# Reading an antibody interface on a ClpS domain

The starting design was an antibody Fv, the variable domains of a heavy chain (HC) and a light chain (LC), modelled against the ClpS core domain-containing adaptor protein of a Bacteroidales bacterium.

Target: MGDIYGESNPEEVSCIDSLSEEGNELILFNDNIHTFEYVIDCLVAICSLSYEQASNCAYIVDRKGLCTVKHGSYDELLVMYHALVEKDLKVEIR

Starting design: VH: QVQLQESGPGLVAPSQSLSITCTVSGFSLDDYFVNWVRQPPGKGLEWLGMIGARGNTNYNSALKSRLSISKDNSKSQVFLKMNSLHTDDTARYYCARMDVVVLPYWGQGTTVTVSS VL: DIVLTQSPASLSASVGETVTITCRASGNVYKGLAWYQQKQGKSPQLLVYYADKLKDGVPSRFSGSGSGTQYSLKINSLQPDDFGSYYCQHHGWSTTFGGGTKLEIK

Predicted starting complex, target first:
């Protein structure tokens, strides 16, 4: 089993419908610190996911190590990225 | 030293278009977002829109059909255009640099009066 | 879109008093909220970001607090320089300002 903290190649996993129109993805990575409830609340508030979408993403992140949580332009996702980093969540924009 | 300065037409007739230029210095438009905010006389602040470091834009949904924001990185300038002006568009217009998610640097603003 | 409702719309107070201004969001903003001060004829100035973090150089008599949909700016021991208008802002890709609170000298 791979160590998700050391992997540089995220799996192609998404908690939302995959759309190719924007070209950027906001990816949430697993940590061993935050509860499901904390992660779900952040995704609902910051990324405007429904509770169901955020719950699915939290589940995928726990099981697979990462999940795409949003698609959009780089500048739009950068605003969400900074808000999630302020909440001590591990995120990347691709 | 971070500076922003707005330059606009002063007086504009109704139904015409407004063009305002924000000239920045002390930072690169490749690294920072710029927001446009207006304030009608005696009233509060109204966000108009923003342009990101990579040129992506977003607008106040109530005004989106009349607004356009663009920039020229080589001239250190951000442009606001608003079409189909009404007298209610009379306001002081500000540009502001966005640091992460907040607006710590504002221009002095430029007053635009829409009147016959 | 998030709507921010500030209260009171105006407030009269004397130098030395402590005042509190509130900002209610129409949905959870998860401390994504800033406070600005605007003195008559001047540009807005950032005071507080992320609900409770003071911008460098802002006097410690200013403090922000809140979570969820309820936020406050408290000003202890008002000084003559503190009179003016105060705005909350939900910052994000689509941002909004509150309607403002005018703080006047009594």
């Amino acid at each position: 089993m791979g160590d998700i903290y050391g992997e540089s190649n995220p799996e192609e996993v998404s908690c939302i419908d995959s759309l190719s129109e924007e070209g950027n993805e906001l990816i949430l990575f697993n940590d061993n610190i935050h509860t499901f409830e904390y992660v779900i609340d952040c995704l609902v508030a910051i990324c405007s996911l429904s509770y169901e979408q955020a719950s699915n993403c939290a589940y995928i992140v726990d099981r697979k190590g990462l999940c795409t949580v949003k698609h959009g332009s780089y500048d739009e996702l950068l605003v969400m990225y900074h808000a999630l980093v302020e909440k001590d969540l591990k995120v990347e924009i691709r | 030293q971070v500076q922003l300065q707005e330059s606009g037409p002063g007086l504009v007739a109704p139904s015409q278009s407004l063009s305002i230029t924000c000239t920045v210095s002390g930072f690169s438009l490749d690294d920072y977002f710029v927001n446009w905010v207006r304030q009608p006389p005696g009233k509060g602040l109204e966000w108009l829109g923003m342009i990101g470091a990579r040129g992506n834009t977003n607008y106040n949904s109530a005004l989106k059909s009349r607004l356009s924001i663009s920039k020229d990185n080589s001239k250190s300038q951000v442009f606001l255009k608003m079409n189909s002006l009404h007298t209610d568009d009379t306001a002081r217009y500000y540009c502001a640099r966005m640091d992460v998610v907040v607006l710590p640097y504002w221009g002095q603003g430029t007053t635009v009066t829409v009147s016959s | 879109d998030i709507v921010l409702t500030q209260s009171p719309a105006s407030l009269s107070a004397s130098v030395g008093e402590t005042v509190t201004i509130t900002c209610r969001a129409s949905g959870n903003v998860y401390k994504g909220l800033a406070w600005y001060q605007q003195k008559q004829g001047k540009s807005p100035q950032l005071l507080v970001y992320y609900a409770d973090k003071l911008k460098d150089g802002v006097p410690s008599r200013f403090s922000g607090s809140g979570s969820g949909t309820q936020y406050s700016l408290k000003i202890n021991s008002l000084q003559p320089d503190d009179f003016g208008s105060y705005y909350c802002q939900h910052h994000g890709w689509s941002t909004t300002f509150g309607g403002g609170t005018k703080l006047e000298i009594k």

Every structure and effect described here is a model's prediction, plausible but untested by experiment. Numbering runs sequentially along each chain, not by an antibody scheme. Antibody residues carry HC or LC, and unprefixed residues belong to the target.

The Fv sat on a mostly helical surface. In CDR-H2, the backbone of HC Ala53 through HC Asn56 hydrogen-bonded to Asp75. HC Phe33 and LC Trp93 both packed against Asp75 and Val79, while HC Val100 met His82. LC Tyr50 and LC Lys53 engaged Glu86, and LC Tyr30 lay against Cys42, Ala45 and Lys87.

Each step was compared with the parent sequence, meaning the best design up to that point.

## Step 1: HC N56G, HC P104G and LC Y49R

HC Asn56 had packed against Ser73 and Asp75 and hydrogen-bonded to the latter. Neither HC Pro104 nor the framework residue LC Tyr49 had a steady target contact.

The predicted effect of these changes was to strengthen binding, and they were carried forward. HC Gly56 kept only the backbone bond to Asp75, and the other two positions still made no lasting contact. Glycine may have eased the CDR-H2 turn, but no change could be credited alone.

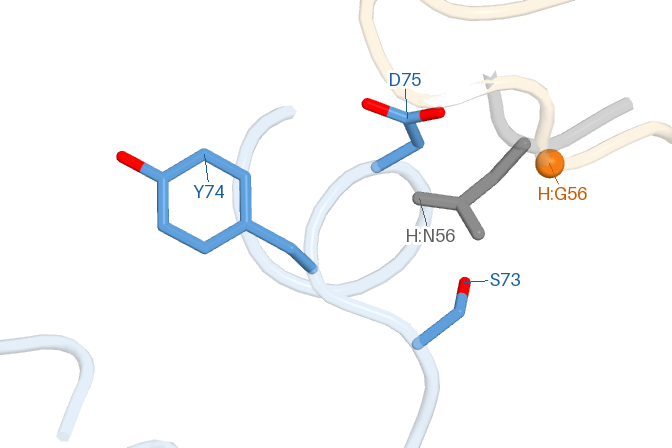
HC N56G beside Ser73, Tyr74 and Asp75, with the old side chain gray, the new one orange and target residues blue. Each close-up shows one of several predicted models, with close polar atoms joined by dashes; the text follows the consensus of the predictions, so the two can differ.

## Step 2: HC F33S and HC A53E

HC Phe33, in CDR-H1, had rested on Asp75, Leu78 and Val79. HC Ala53 had bonded to Asp75 through its backbone.

This variant behaved in the model as a severely compromised binder, with no reliable placement on the target. Serine probably left a hydrophobic gap, and glutamate may have repelled Asp75. Either could have been responsible.

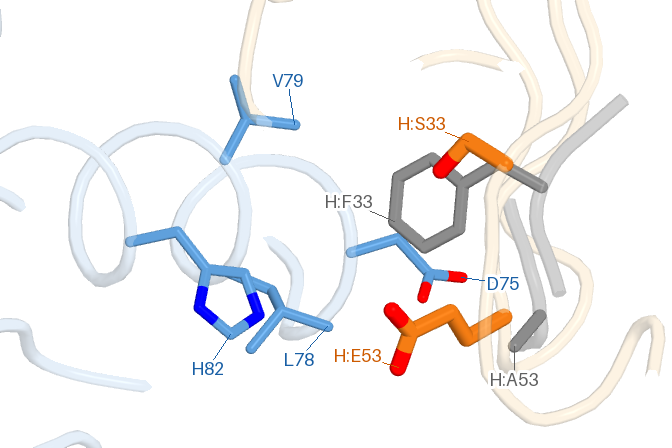
HC F33S and HC A53E near Asp75, Leu78, Val79 and His82.

## Step 3: HC V100I and LC Y50D

HC Val100, in CDR-H3, had packed against His82, and LC Tyr50, in CDR-L2, against Glu86.

With both changes, the binder was expected to bind more tightly, and this became the parent sequence. HC Ile100 still met His82, perhaps fitting better with its extra carbon. LC Asp50 stayed against Glu86, a like-charge pairing that did not explain the gain. Nearby LC Lys53 and LC Arg49 may have offset the repulsion.

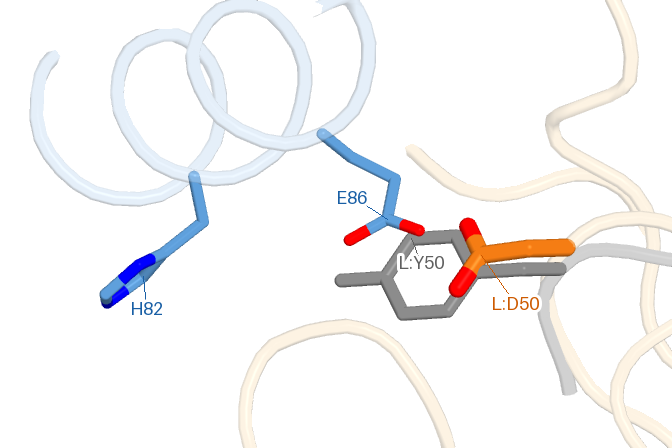
LC Y50D with His82 and Glu86.

## Step 4: HC R54S, HC G56S and HC V101G

HC Arg54 had leaned on Tyr74 and, like HC Gly56, made a backbone bond to Asp75. HC Val101 had only grazed Val79 and His82.

What this trio did to predicted binding was weaken it sharply, leaving no trustworthy docked structure. Lost packing on Tyr74, an altered turn or a looser CDR-H3 could each have contributed.

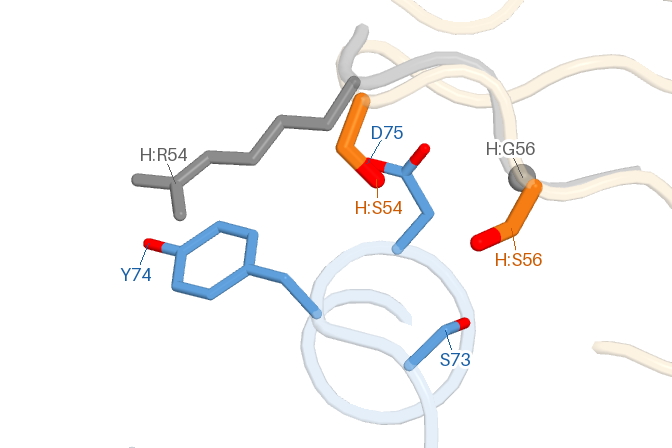
HC R54S and HC G56S laid onto the parent's pose, near Ser73, Tyr74 and Asp75.

## Step 5: HC R54S, HC V101G and LC K31S

The same changes at HC Arg54 and HC Val101 were combined with one at LC Lys31, a CDR-L1 residue that had brushed Lys87.

The variant again behaved as a far poorer binder in the model and could not be placed with confidence. HC G56S was therefore not needed for such a loss. Suspicion fell on the two shared changes, though neither was isolated.

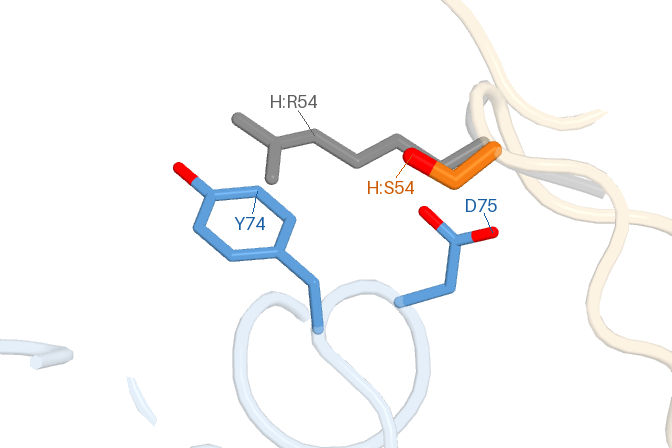
HC R54S laid onto the parent's pose, beside Tyr74 and Asp75.

## Step 6: LC G92P

LC Gly92, in CDR-L3, had made only glancing contact with Val79.

With proline there, the binder was expected to bind much less tightly, and no dependable pose emerged. Proline adds bulk and restricts the backbone, so it may have crowded the target or displaced neighbouring LC Trp93.

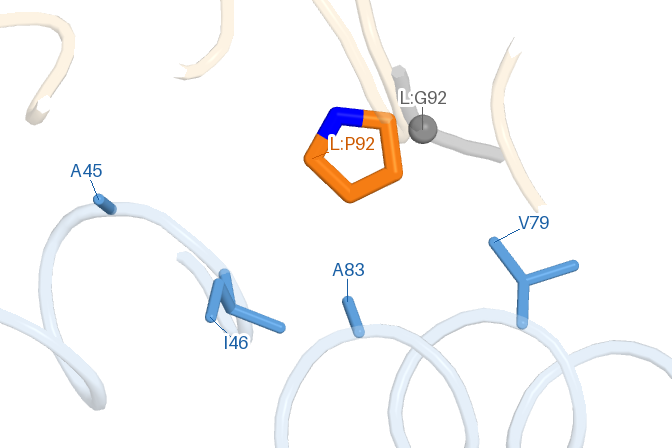
LC G92P near Ala45, Ile46, Val79 and Ala83.

## Step 7: LC G92F

The same glycine, at the edge of Val79, was exchanged for an aromatic residue.

The computed effect was to weaken binding greatly. LC Phe92 reached Ile46 and Ala83, but the Fv shifted, and both LC Asp50 and LC Lys53 lost Glu86. Together with proline, this suggested a position with little room or a need for glycine's backbone freedom.

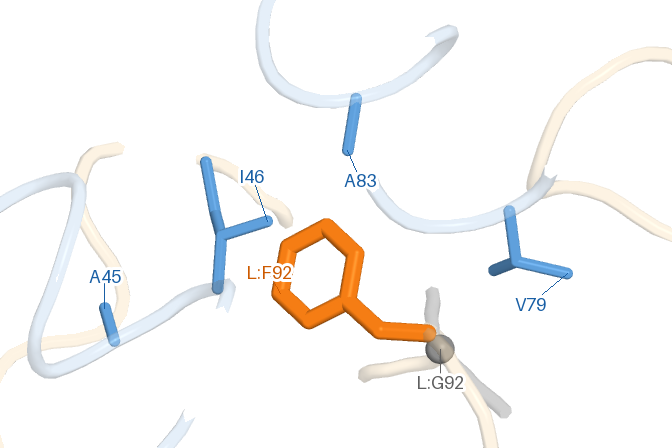
LC G92F among Ala45, Ile46, Val79 and Ala83.

## Step 8: HC F33Y

This change added a hydroxyl to the ring lying on Asp75, Leu78 and Val79.

Variant HC F33Y behaved as a badly compromised binder in the prediction. The tyrosine kept that packing and gained a hydrogen bond to the Asp75 backbone, while LC Asp50 lost touch with Glu86. These contacts hardly explained so large a drop, although accommodating a polar group in a snug site may have been costly.

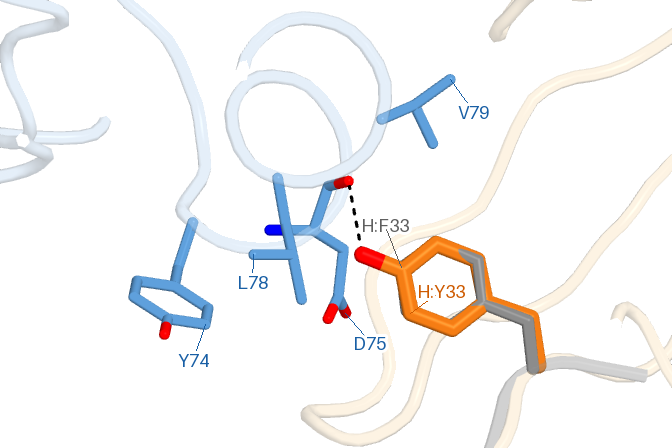
HC F33Y with Tyr74, Asp75, Leu78 and Val79.

## Step 9: LC R49H

In the parent sequence as it now stood, LC Arg49 formed a salt bridge with Glu86.

With histidine, the binder was expected to bind about as tightly, and the parent was retained. LC His49 had no steady target contact. The bridge thus appeared dispensable, perhaps because LC Lys53 also paired with Glu86.

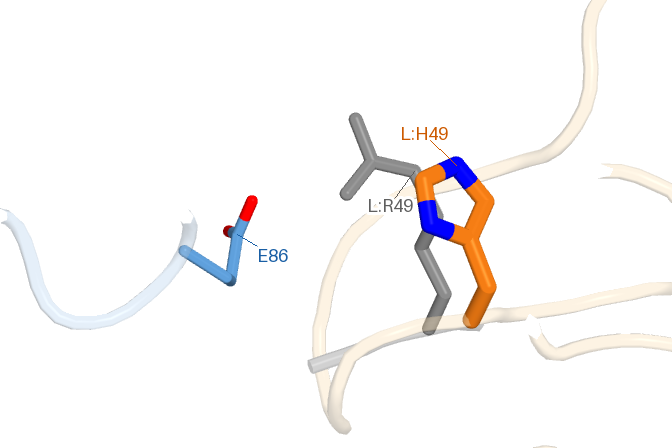
LC R49H near Glu86.

## Step 10: HC R54W and LC Y30W

HC Arg54 had contacted Tyr74 and Asp75. LC Tyr30, in CDR-L1, by now packed against Asp41 and Ala45, hydrogen-bonded to Asp41, and bonded to Lys87 through its backbone.

The pair was predicted to weaken binding. HC Trp54 packed on Tyr74 and Asp75, LC Trp30 extended to Tyr38, and both backbone bonds survived, but the Asp41 hydrogen bond disappeared. Broader aromatic contact brought no net benefit, and the cost could not be assigned to either change.

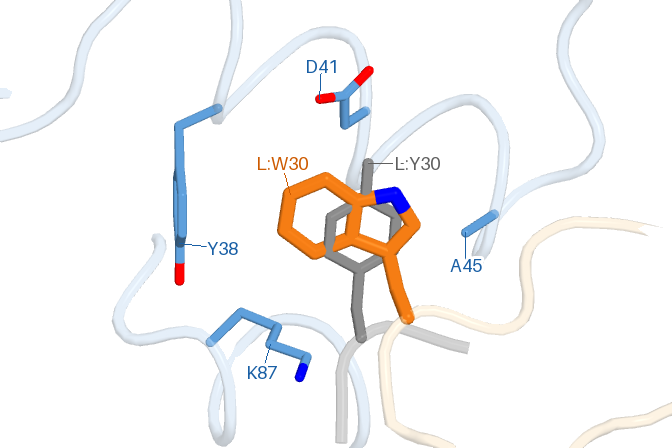
LC Y30W with Tyr38, Asp41, Ala45 and Lys87.

## Step 11: HC G55S

HC Gly55 had contributed a backbone hydrogen bond to Asp75.

The modelled variant behaved as a binder roughly equivalent to the parent sequence and was not adopted. HC Ser55 preserved the bond, presumably because a small side chain left the main chain undisturbed.

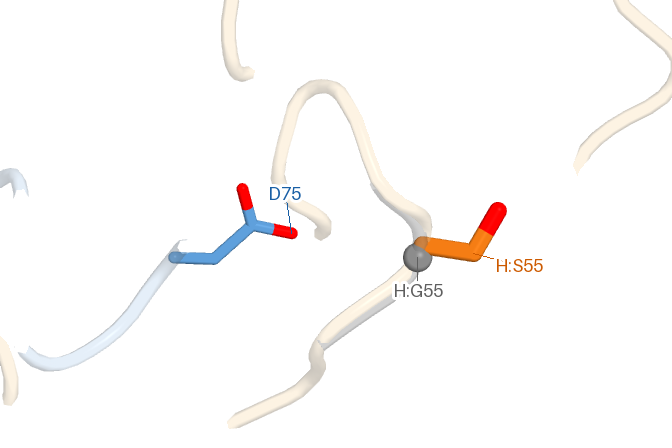
HC G55S beside Asp75.

## Step 12: HC R54I

HC Arg54, with its side chain on Tyr74 and its backbone bonded to Asp75, was changed alone.

With isoleucine, the binder was expected to bind far less tightly, and the model found no convincing pose. Tryptophan had kept a pose here, whereas both serine variants had not. The position may need a long side chain to cover Tyr74, and isoleucine's branching close to the backbone may also have strained the loop.

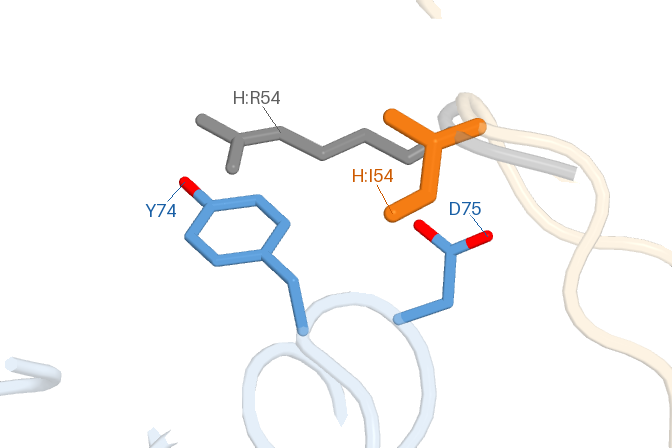
HC R54I near Tyr74 and Asp75.

## Step 13: LC R49M and LC W93V

LC Arg49 had paired with Glu86, while LC Trp93, in CDR-L3, had covered Asp75, Glu76 and Val79.

The predicted effect was to weaken binding severely, with no credible placement left. Since step 9 had given up the salt bridge harmlessly, the likelier cause was that valine could not replace the broad tryptophan ring.

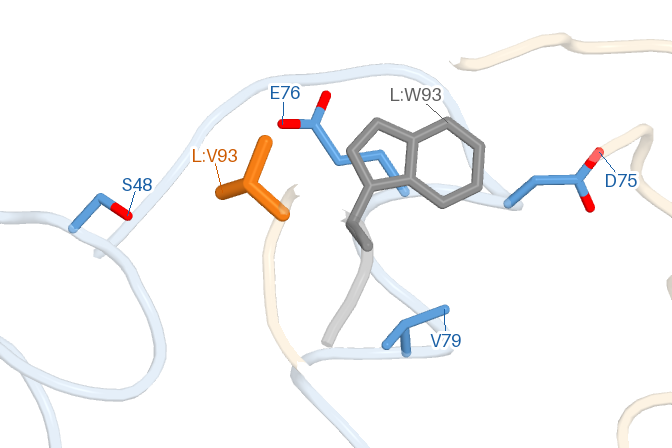
LC W93V laid onto the parent's pose, near Ser48, Asp75, Glu76 and Val79.

## Step 14: LC Y30N, LC K31Q and LC G32Y

In CDR-L1, LC Tyr30 had engaged Asp41, Ala45 and Lys87. LC Lys31 had skimmed Lys87, and LC Gly32 had no steady contact.

This variant behaved as a compromised binder in the model. LC Asn30 kept only the backbone bond to Lys87, which LC Gln31 still grazed. LC Tyr32 packed on Ala83, and LC Asp50 lost Glu86. The new ring may have wedged the light chain outward, though this step could not separate the changes.

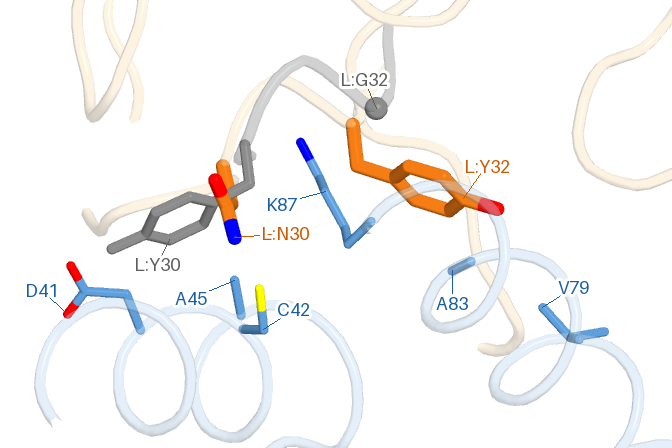
LC Y30N and LC G32Y with Asp41, Cys42, Ala45, Val79, Ala83 and Lys87.

## Step 15: HC F33W and HC V101Y

HC Phe33 had packed on Asp75, Leu78 and Val79, and HC Val101 had lightly touched Val79 and His82.

With both enlarged, the binder was expected to bind much less tightly, and its position became uncertain. Crowding around Val79, from either ring or both, was a plausible cause.

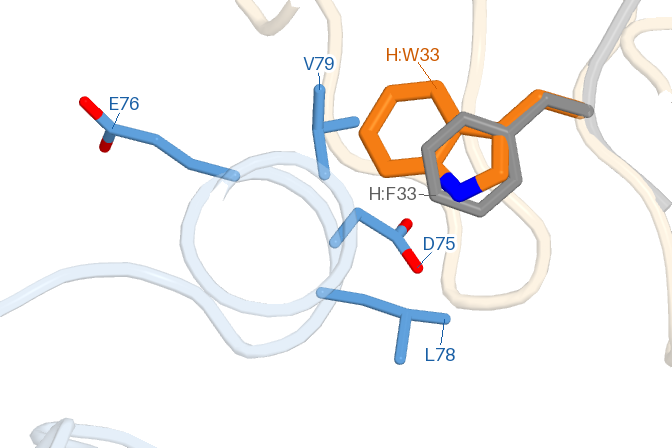
HC F33W laid onto the parent's pose, near Asp75, Glu76, Leu78 and Val79.

## Step 16: LC Y30N

LC Tyr30, which had contacted Asp41, Ala45 and Lys87, was replaced on its own.

The computed effect was to strengthen binding, and the change was kept. LC Asn30 gave up Asp41 and Ala45 but retained the backbone bond to Lys87 and added a side-chain hydrogen bond to it. A compact amide apparently suited this polar partner better than either ring. The loss in step 14 thus probably came from LC K31Q, LC G32Y or both.

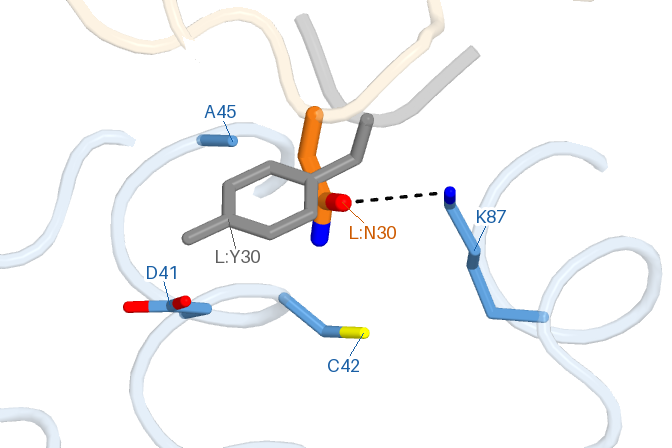
LC Y30N with Asp41, Cys42, Ala45 and Lys87.

## The resulting design

The best design came from step 16 and carried HC N56G, V100I and P104G with LC Y30N, Y49R and Y50D. It was predicted to bind far better than the start, through a confidently modelled interface in which HC Met98 also packed on Val79.

Final design: VH: QVQLQESGPGLVAPSQSLSITCTVSGFSLDDYFVNWVRQPPGKGLEWLGMIGARGGTNYNSALKSRLSISKDNSKSQVFLKMNSLHTDDTARYYCARMDIVVLGYWGQGTTVTVSS VL: DIVLTQSPASLSASVGETVTITCRASGNVNKGLAWYQQKQGKSPQLLVRDADKLKDGVPSRFSGSGSGTQYSLKINSLQPDDFGSYYCQHHGWSTTFGGGTKLEIK

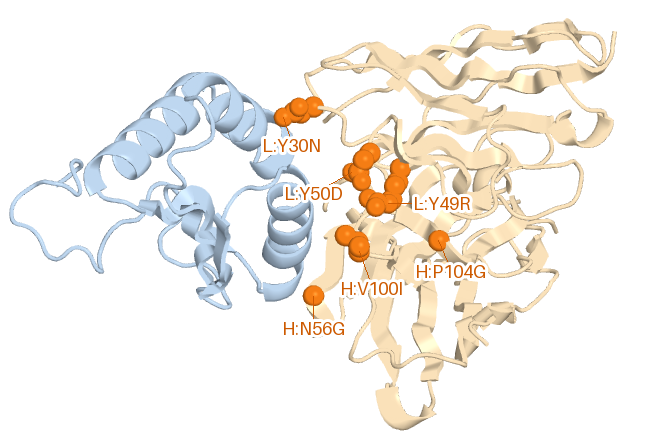
The whole final complex, with the target pale blue, the binder pale orange and side chains that differ from the start as orange spheres.

## What this target wants

The predictions favored a CDR-H2 backbone gathered around Asp75, with small residues at HC 55 and HC 56 and arginine at HC 54 against Tyr74. The patch around Val79 was best served by HC Phe33 and LC Trp93, with an aliphatic residue at HC 100 on His82. Lys87 suited a small hydrogen-bonding side chain at LC 30. Glu86 paired with LC Lys53 and tolerated LC Asp50, while its bridge to LC Arg49 appeared optional.

The predictions argued against replacing LC Gly92 with proline or phenylalanine, shortening HC Arg54, or altering HC Phe33 even by a hydroxyl. Every variant that introduced a larger aromatic residue fared worse, even when it gained contacts, so the favored design preserved the close fit at the centre and refined the edges.